# Reading a nanobody interface with integration host factor

The starting design is a nanobody modelled against integration host factor, a DNA-bending protein from Actinomycetota.

Target sequence: MAPPQLTDAQRRAALAKAAEARRVRAEMKELLRTGSLNLSEVFERAEDEQIVANTKVFAVLISLPGFGKIKAKRLMEDLSIAENRRVRGLGDRQRAKLLEIFS

Starting nanobody: QVQLAETGGGLVQPGGARTLSCAASESVSSFLKMGWYRQAPGKPRELVAEILNGDYVIYGDSLKGRFTISRDNAANTVNLQMNNLAPEDTALYYCNALRVTRGGHYLYWGQGTQVTVSS

Predicted starting complex, target first:
């Protein structure tokens, strides 16, 4: 008879999941900006944390000290990393080169 | 307490070449990156070139092809080779270095060296 209340419960769950992702990424970006978290540690966390693994590589790079949007775009082009690539999607050589540059 | 010292500036004729050197009081390989910036009178400071680990280099938009940045670990310098200089390259050239630690990140600047390209 009445439509199920799945939209309210499903909306709240989706909003909570989105809010958690935003919180985790904001914290990660702040730690990257201050140097309290480095790129190697991001890659390690991505092995066990879906939110980190699904973070765009571009967002990680622009959070690194001294590395803004223009430099990050150029670096991704130089390494043939697609604009919307996520951390989990990095190839082994791309991952190794990024670690070499930022270690 | 990091100190950076630029040398190699001076007067040069159009079409000429010049190499700038930036000596550091600590190992140049201990920084995340080192770079060269320049500032002409009445203009904002702009990136000329920077070099990161693994010799990854980034050049300013209009400067690639004429300028080359390199790290010389034996001399403990970061060098900027400038070729085919023109009057618009006249500027005060600064070296900088970025160190990143878990305690913070620190950006160091040299005092600059003047390059003047006479018309």

Numbering runs sequentially along each chain, without an antibody scheme. All structures and effects on binding here are computed, and none is measured in a laboratory.

The binder's CDR2 lies against the target's helices: Leu52, Asn53 and Tyr56 meet target Ile101, while Glu50 and framework Asp61 form salt bridges with target Lys71 and Arg74, respectively. In CDR1, Leu32 rests on target Phe102. CDR3 covers target Pro65 and extends Arg102 to target Glu41.

Each variant is built from, and compared with, the best design so far, called the incumbent.

## 1. Leu32Met + Lys33Tyr + Tyr56Val

What follows from changing CDR1 and CDR2 together?

Prediction: The modelled interface deteriorates sharply. No reliable pose emerges. Valine cannot supply Tyr56's hydrogen bond to target Asp78 or its broad contact with target Leu75 and Ile101, a plausible cause, though the CDR1 substitutions may contribute.

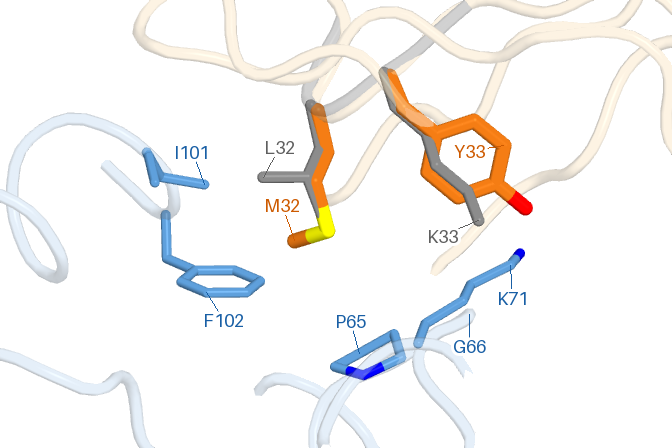
Leu32Met and Lys33Tyr overlaid on the earlier pose near target Gly66 and Phe102, with old side chains gray, new ones orange and target residues blue. Dashes in these pictures mark polar contacts in a single prediction; a bond that most other predictions lack is treated as absent in the text.

## 2. Leu32Arg + His105Pro

How do arginine in CDR1 and proline in CDR3 fare?

Prediction: The modelled interface improves greatly, making this the incumbent. Arg32 keeps leucine's contact with target Phe102. Pro105 retains target Pro65 and adds Thr34, whose backbone now hydrogen-bonds to binder Gly104. Proline may stiffen the loop usefully, but neither substitution is tested alone.

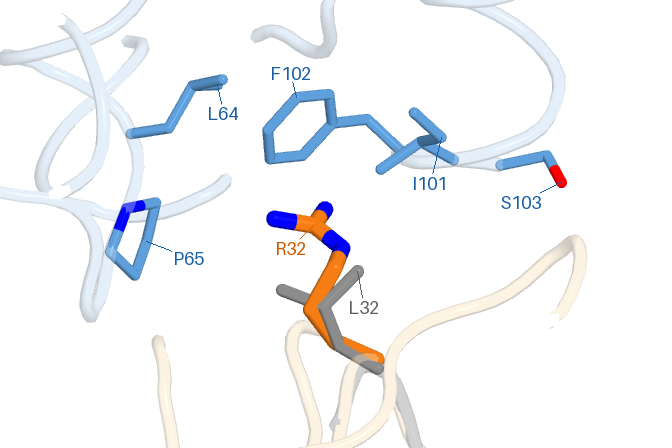
Leu32Arg beside target Pro65, Ile101 and Phe102.

## 3. Ile58Ala + Arg102Leu

What happens with alanine in CDR2 and leucine in CDR3?

Prediction: The pair is expected to hurt badly. Ala58 gives up isoleucine's contacts with target Phe67 and Lys71. Uncharged Leu102 loses the salt bridge to target Glu41 and the hydrogen bond to target Ser36. Binder Gly104's backbone bond also disappears.

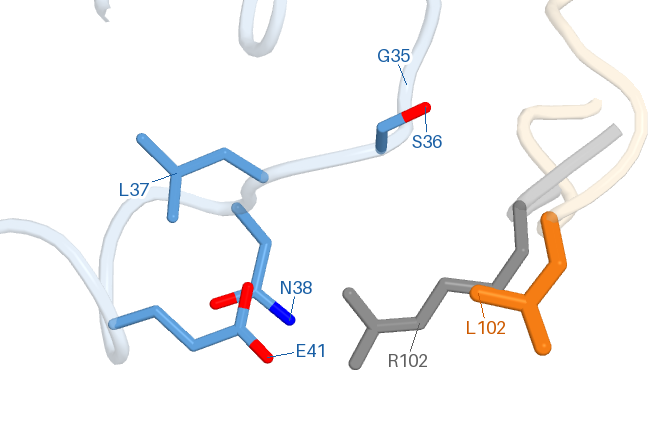
Arg102Leu near target Ser36 and Glu41.

## 4. Gly54Asn + Tyr56Asp

How does a more polar CDR2 compare?

Prediction: It is far inferior by the score, and its placement is uncertain. Aspartate would put negative charge beside target Asp78, where Tyr56 makes a hydrogen bond. Asn54 also adds bulk where glycine skims target Lys97 and Glu100.

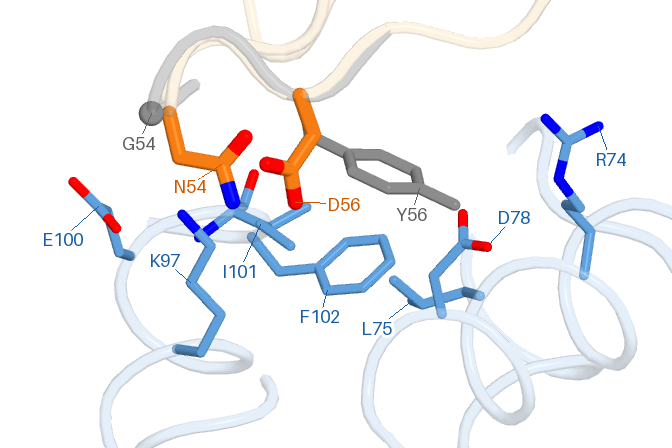
Tyr56Asp and Gly54Asn overlaid on the earlier pose near target Asp78, Lys97 and Ile101.

## 5. Tyr59Met + Gly104Asn

What comes of methionine in CDR2 and asparagine in CDR3?

Prediction: They are predicted to destabilize the complex severely, leaving no dependable pose. Tyr59 only grazes target Arg74 in the incumbent, whereas Gly104 bonds to target Thr34. That bond may need glycine's backbone freedom.

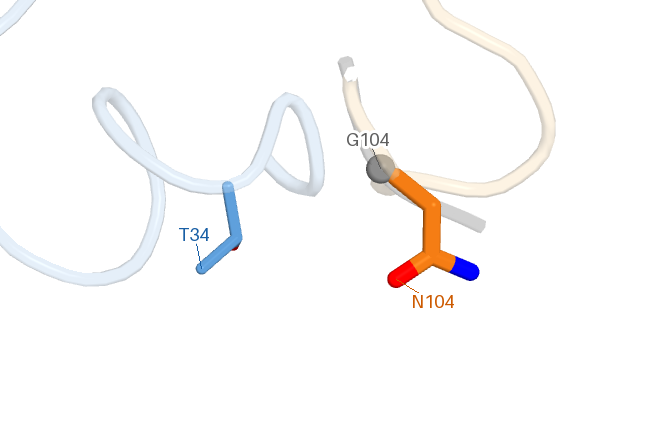
Gly104Asn beside target Thr34.

## 6. Lys33Tyr + Asn53Phe + Pro105His

What does an aromatic ring in each CDR do?

Prediction: The modelled interface deteriorates greatly. Tyr33 and Phe53 still touch the target but lose hydrogen bonds to the backbones of its Gly66 and Ser103, respectively. His105 exchanges contact with target Thr34 for a bond to target Arg33. The responsibility cannot be divided.

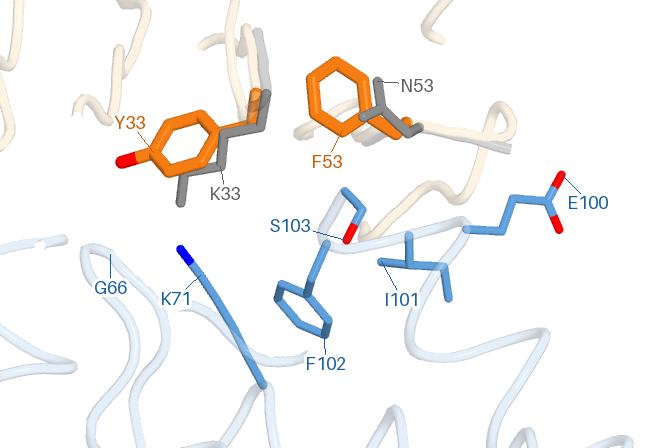
Asn53Phe and Lys33Tyr near target Gly66, Ile101 and Ser103.

## 7. Asn53Ser + Arg102Lys

How do conservative substitutions in CDR2 and CDR3 perform?

Prediction: They are expected to hurt greatly, and the binder finds no convincing position. Lysine keeps the charge but may not bridge target Ser36 and Glu41 as arginine's forked tip does. Serine also shortens the side chain that reaches target Ser103.

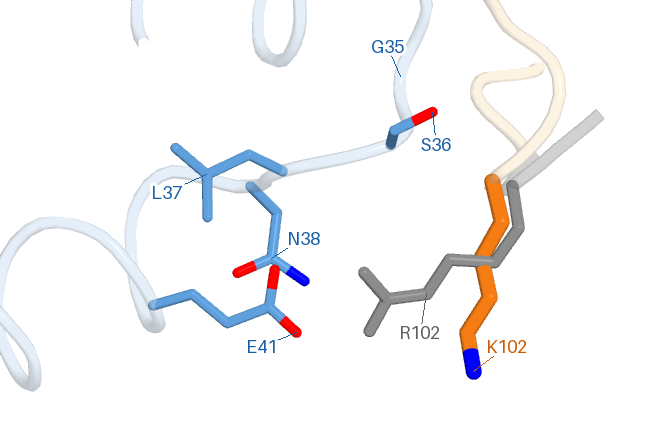
Arg102Lys overlaid on the earlier pose near target Ser36 and Glu41.

## 8. Asn53Asp + Tyr59Leu + Arg102Leu

What about aspartate and leucine in CDR2, with leucine in CDR3?

Prediction: This variant is far inferior by the score. Without a trustworthy pose, the explanation rests on chemistry: Leu102 cannot pair with target Glu41, and Asp53 lacks the amide that can donate a hydrogen bond to target Ser103.

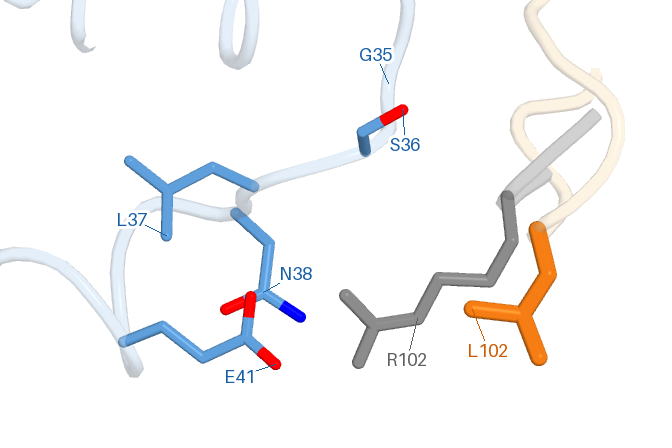
Arg102Leu overlaid on the earlier pose beside target Ser36 and Glu41.

## 9. Leu52Tyr

What does a larger side chain do at this CDR2 position?

Prediction: The modelled interface improves, and this becomes the incumbent. Leucine touches target Phe67 and Ile101; tyrosine also reaches target Phe102, apparently filling the hydrophobic patch better. Binder Arg32 gains a hydrogen bond to that phenylalanine's backbone, and binder Gly54 gains one to target Lys97.

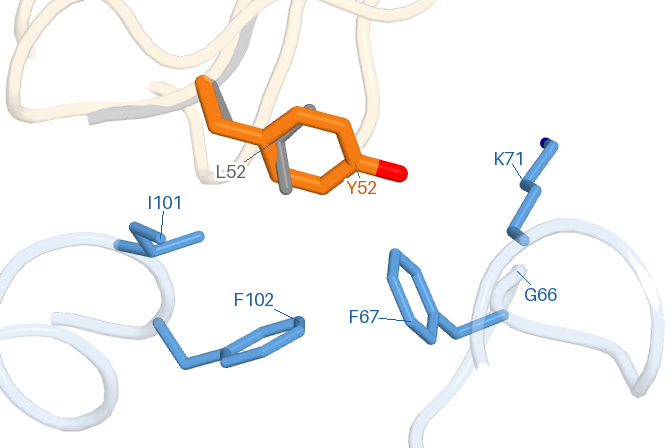
Leu52Tyr among target Phe67, Ile101 and Phe102.

## 10. Val28Ile + Asn53His + Gly103Arg

How does enlarging a residue in each CDR turn out?

Prediction: The combination is expected to help and takes over as incumbent. The substituted residues explain little: Ile28 stays off the target, Arg103 merely brushes target Thr34, and His53 touches target Ser103 without asparagine's hydrogen bonds. The gain may be indirect, since binder Ile58 now meets target Arg74 and binder Arg102 adds a backbone bond to target Ser36.

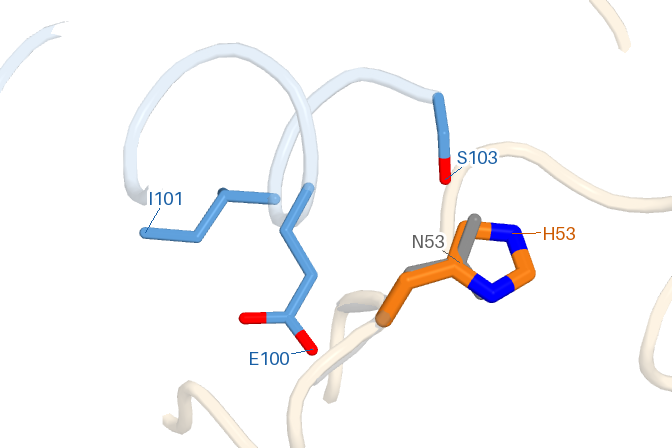
Asn53His near target Ile101 and Ser103.

## 11. Arg32Gln + Lys33Asp + His53Arg

What results from rearranging charges in CDR1 and CDR2?

Prediction: The change is predicted to destabilize the complex considerably. Gln32 loses the hydrogen bond to target Phe102. Asp33 removes a like charge near target Lys71, but makes no lasting contact and forfeits the bond to target Gly66. Arg53 gains a bond to target Ser103, while the contacts newly added by binder Ile58 and Arg102 vanish.

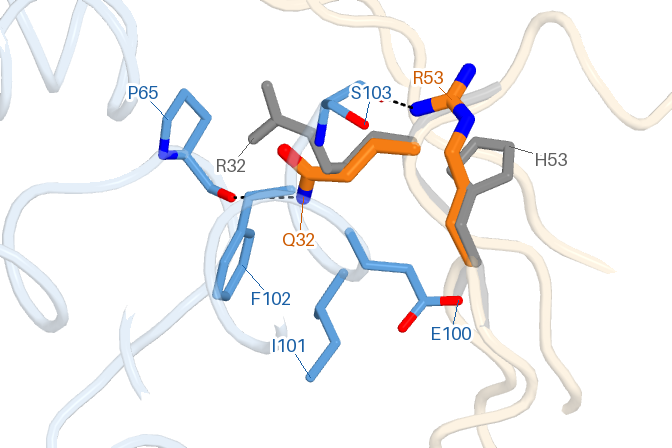
His53Arg and Arg32Gln near target Ile101, Phe102 and Ser103.

## 12. Gly54Leu + Ile58Phe + Gly104Leu

How does extra hydrophobic bulk in CDR2 and CDR3 fare?

Prediction: The modelled interface deteriorates markedly. Phe58 keeps isoleucine's partners and Leu54 meets target Glu100 and Ile101, but both glycines' backbone bonds, to target Lys97 and Thr34, are lost. Binder Tyr59 and Asp61 also release target Arg74, suggesting that the bulk shifts the binder.

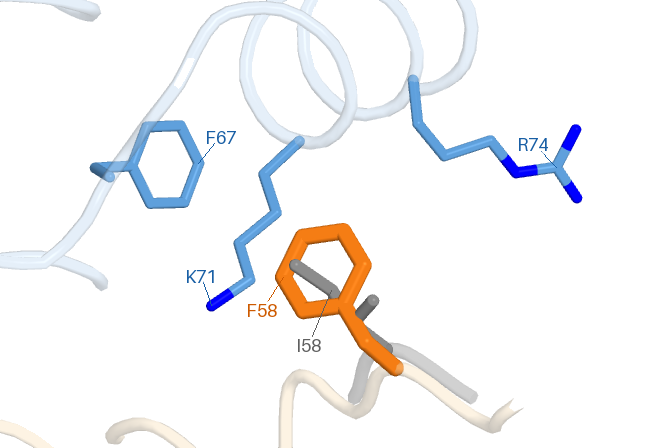
Ile58Phe beside target Phe67, Lys71 and Arg74.

## 13. Arg32Gln + His53Gly + Arg103Ala

What happens when a side chain shrinks in each CDR?

Prediction: The result is about level by the score, so the incumbent stays. Gly53 makes a backbone bond with target Ile101, perhaps offsetting bonds lost at binder positions 32, 33 and 54. Ala103, like arginine, scarcely meets target Thr34.

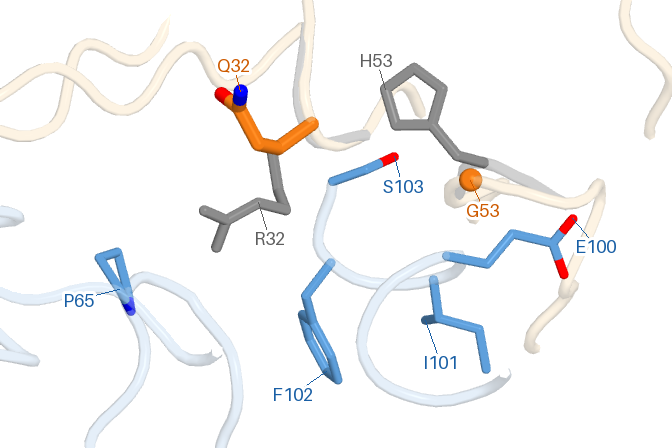
Arg32Gln and His53Gly near target Ile101, Phe102 and Ser103.

## 14. Tyr52Asp + Gly54Ser + Gly104Ile

What follows from polar residues in CDR2 and isoleucine in CDR3?

Prediction: The set is expected to hurt severely, with no credible pose. Asp52 would put a charge against hydrophobic target Phe67, Ile101 and Phe102. Both backbone-bonding glycines are replaced too, so several causes are plausible.

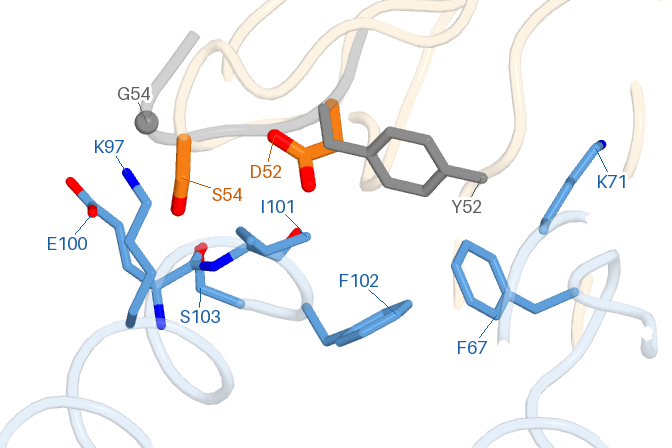
Tyr52Asp and Gly54Ser overlaid on the earlier pose near target Phe67, Lys97 and Phe102.

## 15. Tyr59Asn + Val100Thr

How do small polar residues suit CDR2 and CDR3?

Prediction: The variant is inferior by the score. Threonine resembles valine in shape but makes only faint contact with target Pro65. Asn59 loses tyrosine's backbone bond to target Arg74, and binder Asp61's salt bridge goes too.

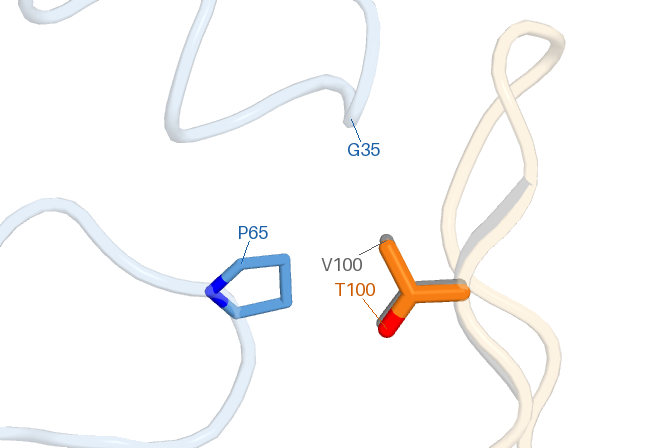
Val100Thr near target Gly35 and Pro65.

## 16. Arg102Gly + Pro105Tyr

What do glycine and tyrosine do within CDR3?

Prediction: The modelled interface deteriorates. Tyr105 preserves proline's contacts with target Thr34 and Pro65, but Gly102 loses arginine's links to target Ser36 and Glu41. Binder Gly104's backbone bond also breaks.

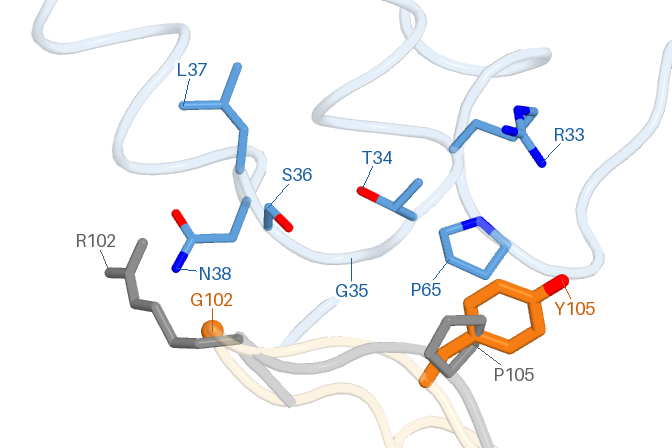
Pro105Tyr and Arg102Gly near target Thr34, Ser36 and Pro65.

## 17. Arg32Gln + Lys33Ser

What is the effect of neutralizing these CDR1 charges?

Prediction: The modelled interface is essentially unchanged in quality, and the incumbent remains. This time Gln32 keeps arginine's contact and hydrogen bond with target Phe102. Ser33 loses the bond to target Gly66, perhaps offset by less repulsion from target Lys71.

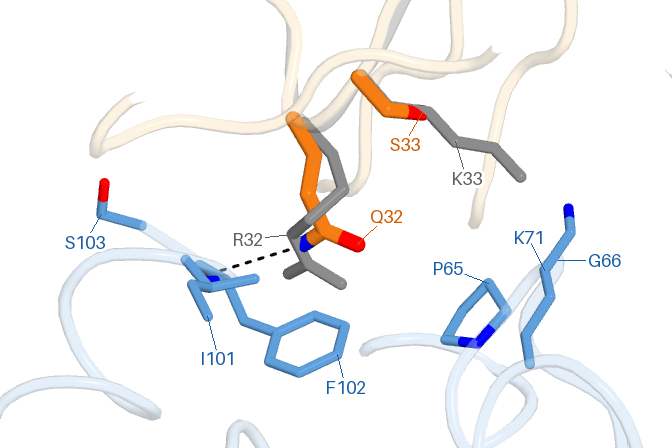
Arg32Gln and Lys33Ser near target Gly66, Lys71 and Phe102.

## 18. Ile58Pro

How does proline fare at this CDR2 position?

Prediction: It is predicted to destabilize the complex. Isoleucine's contacts with target Phe67, Lys71 and Arg74 disappear, as does binder Asp61's salt bridge. New contacts from binder Tyr59 to target Ile70 and Lys71 apparently cannot compensate.

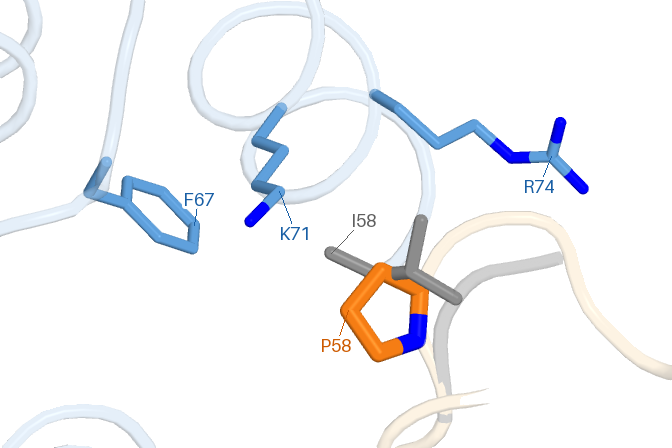
Ile58Pro beside target Phe67, Lys71 and Arg74.

## 19. Val100Leu

What difference does an extra carbon make in CDR3?

Prediction: The substitution is expected to hurt. Leu100 still rests against target Pro65, but binder Arg102 loses its bonds to target Ser36 and Glu41. The longer side chain probably displaces the loop.

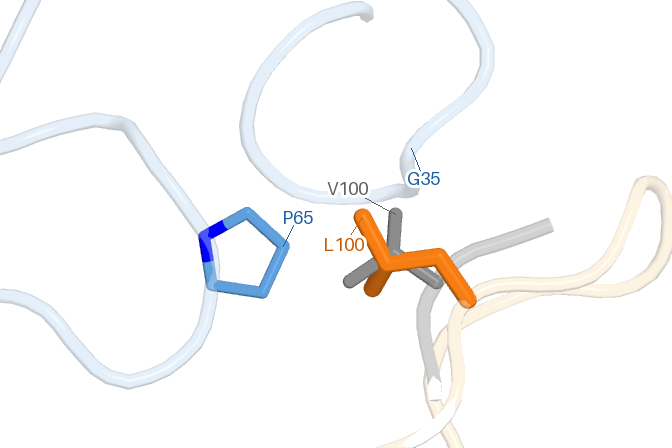
Val100Leu beside target Gly35 and Pro65.

## What this target favors

The best design is variant 10, carrying Val28Ile + Leu32Arg + Leu52Tyr + Asn53His + Gly103Arg + His105Pro. It is far superior to the start by the score, and its interface is modelled with confidence.

Final nanobody: QVQLAETGGGLVQPGGARTLSCAASESISSFRKMGWYRQAPGKPRELVAEIYHGDYVIYGDSLKGRFTISRDNAANTVNLQMNNLAPEDTALYYCNALRVTRRGPYLYWGQGTQVTVSS

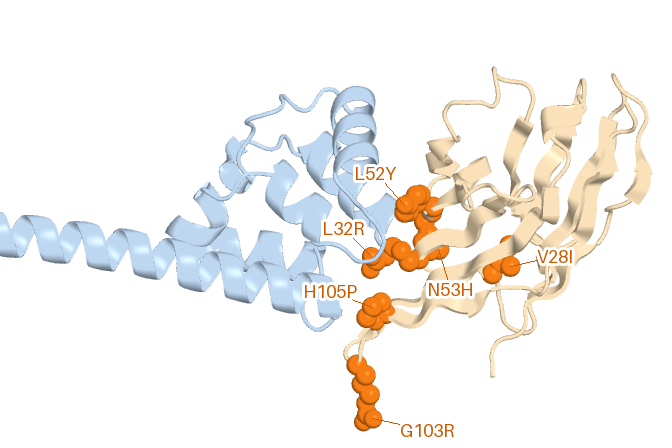
The final complex, with the target pale blue, the binder pale orange and side chains that differ from the start as orange spheres.

In CDR2, the predictions favor Tyr52 on the target's Phe67, Ile101 and Phe102 patch, with Ile58 against target Phe67, Lys71 and Arg74. They also favor keeping Tyr56 beside target Leu75 and Asp78, and the acidic Glu50 and Asp61 facing target Lys71 and Arg74.

In CDR3, they favor compact, nonpolar Val100 on target Pro65, Arg102 reaching target Ser36 and Glu41, and Pro105 against target Thr34. Glycine appears best at binder positions 54 and 104, where the backbone bonds to the target, though neither is changed alone. Binder positions 32, 33, 53 and 103 accept some alternatives.

The predictions argue against charge on the hydrophobic patch, proline at binder position 58, leucine at 100, and combinations that replace Tyr56, Arg102 or those glycines. A substitution can keep its own contact and still cost its neighbors theirs.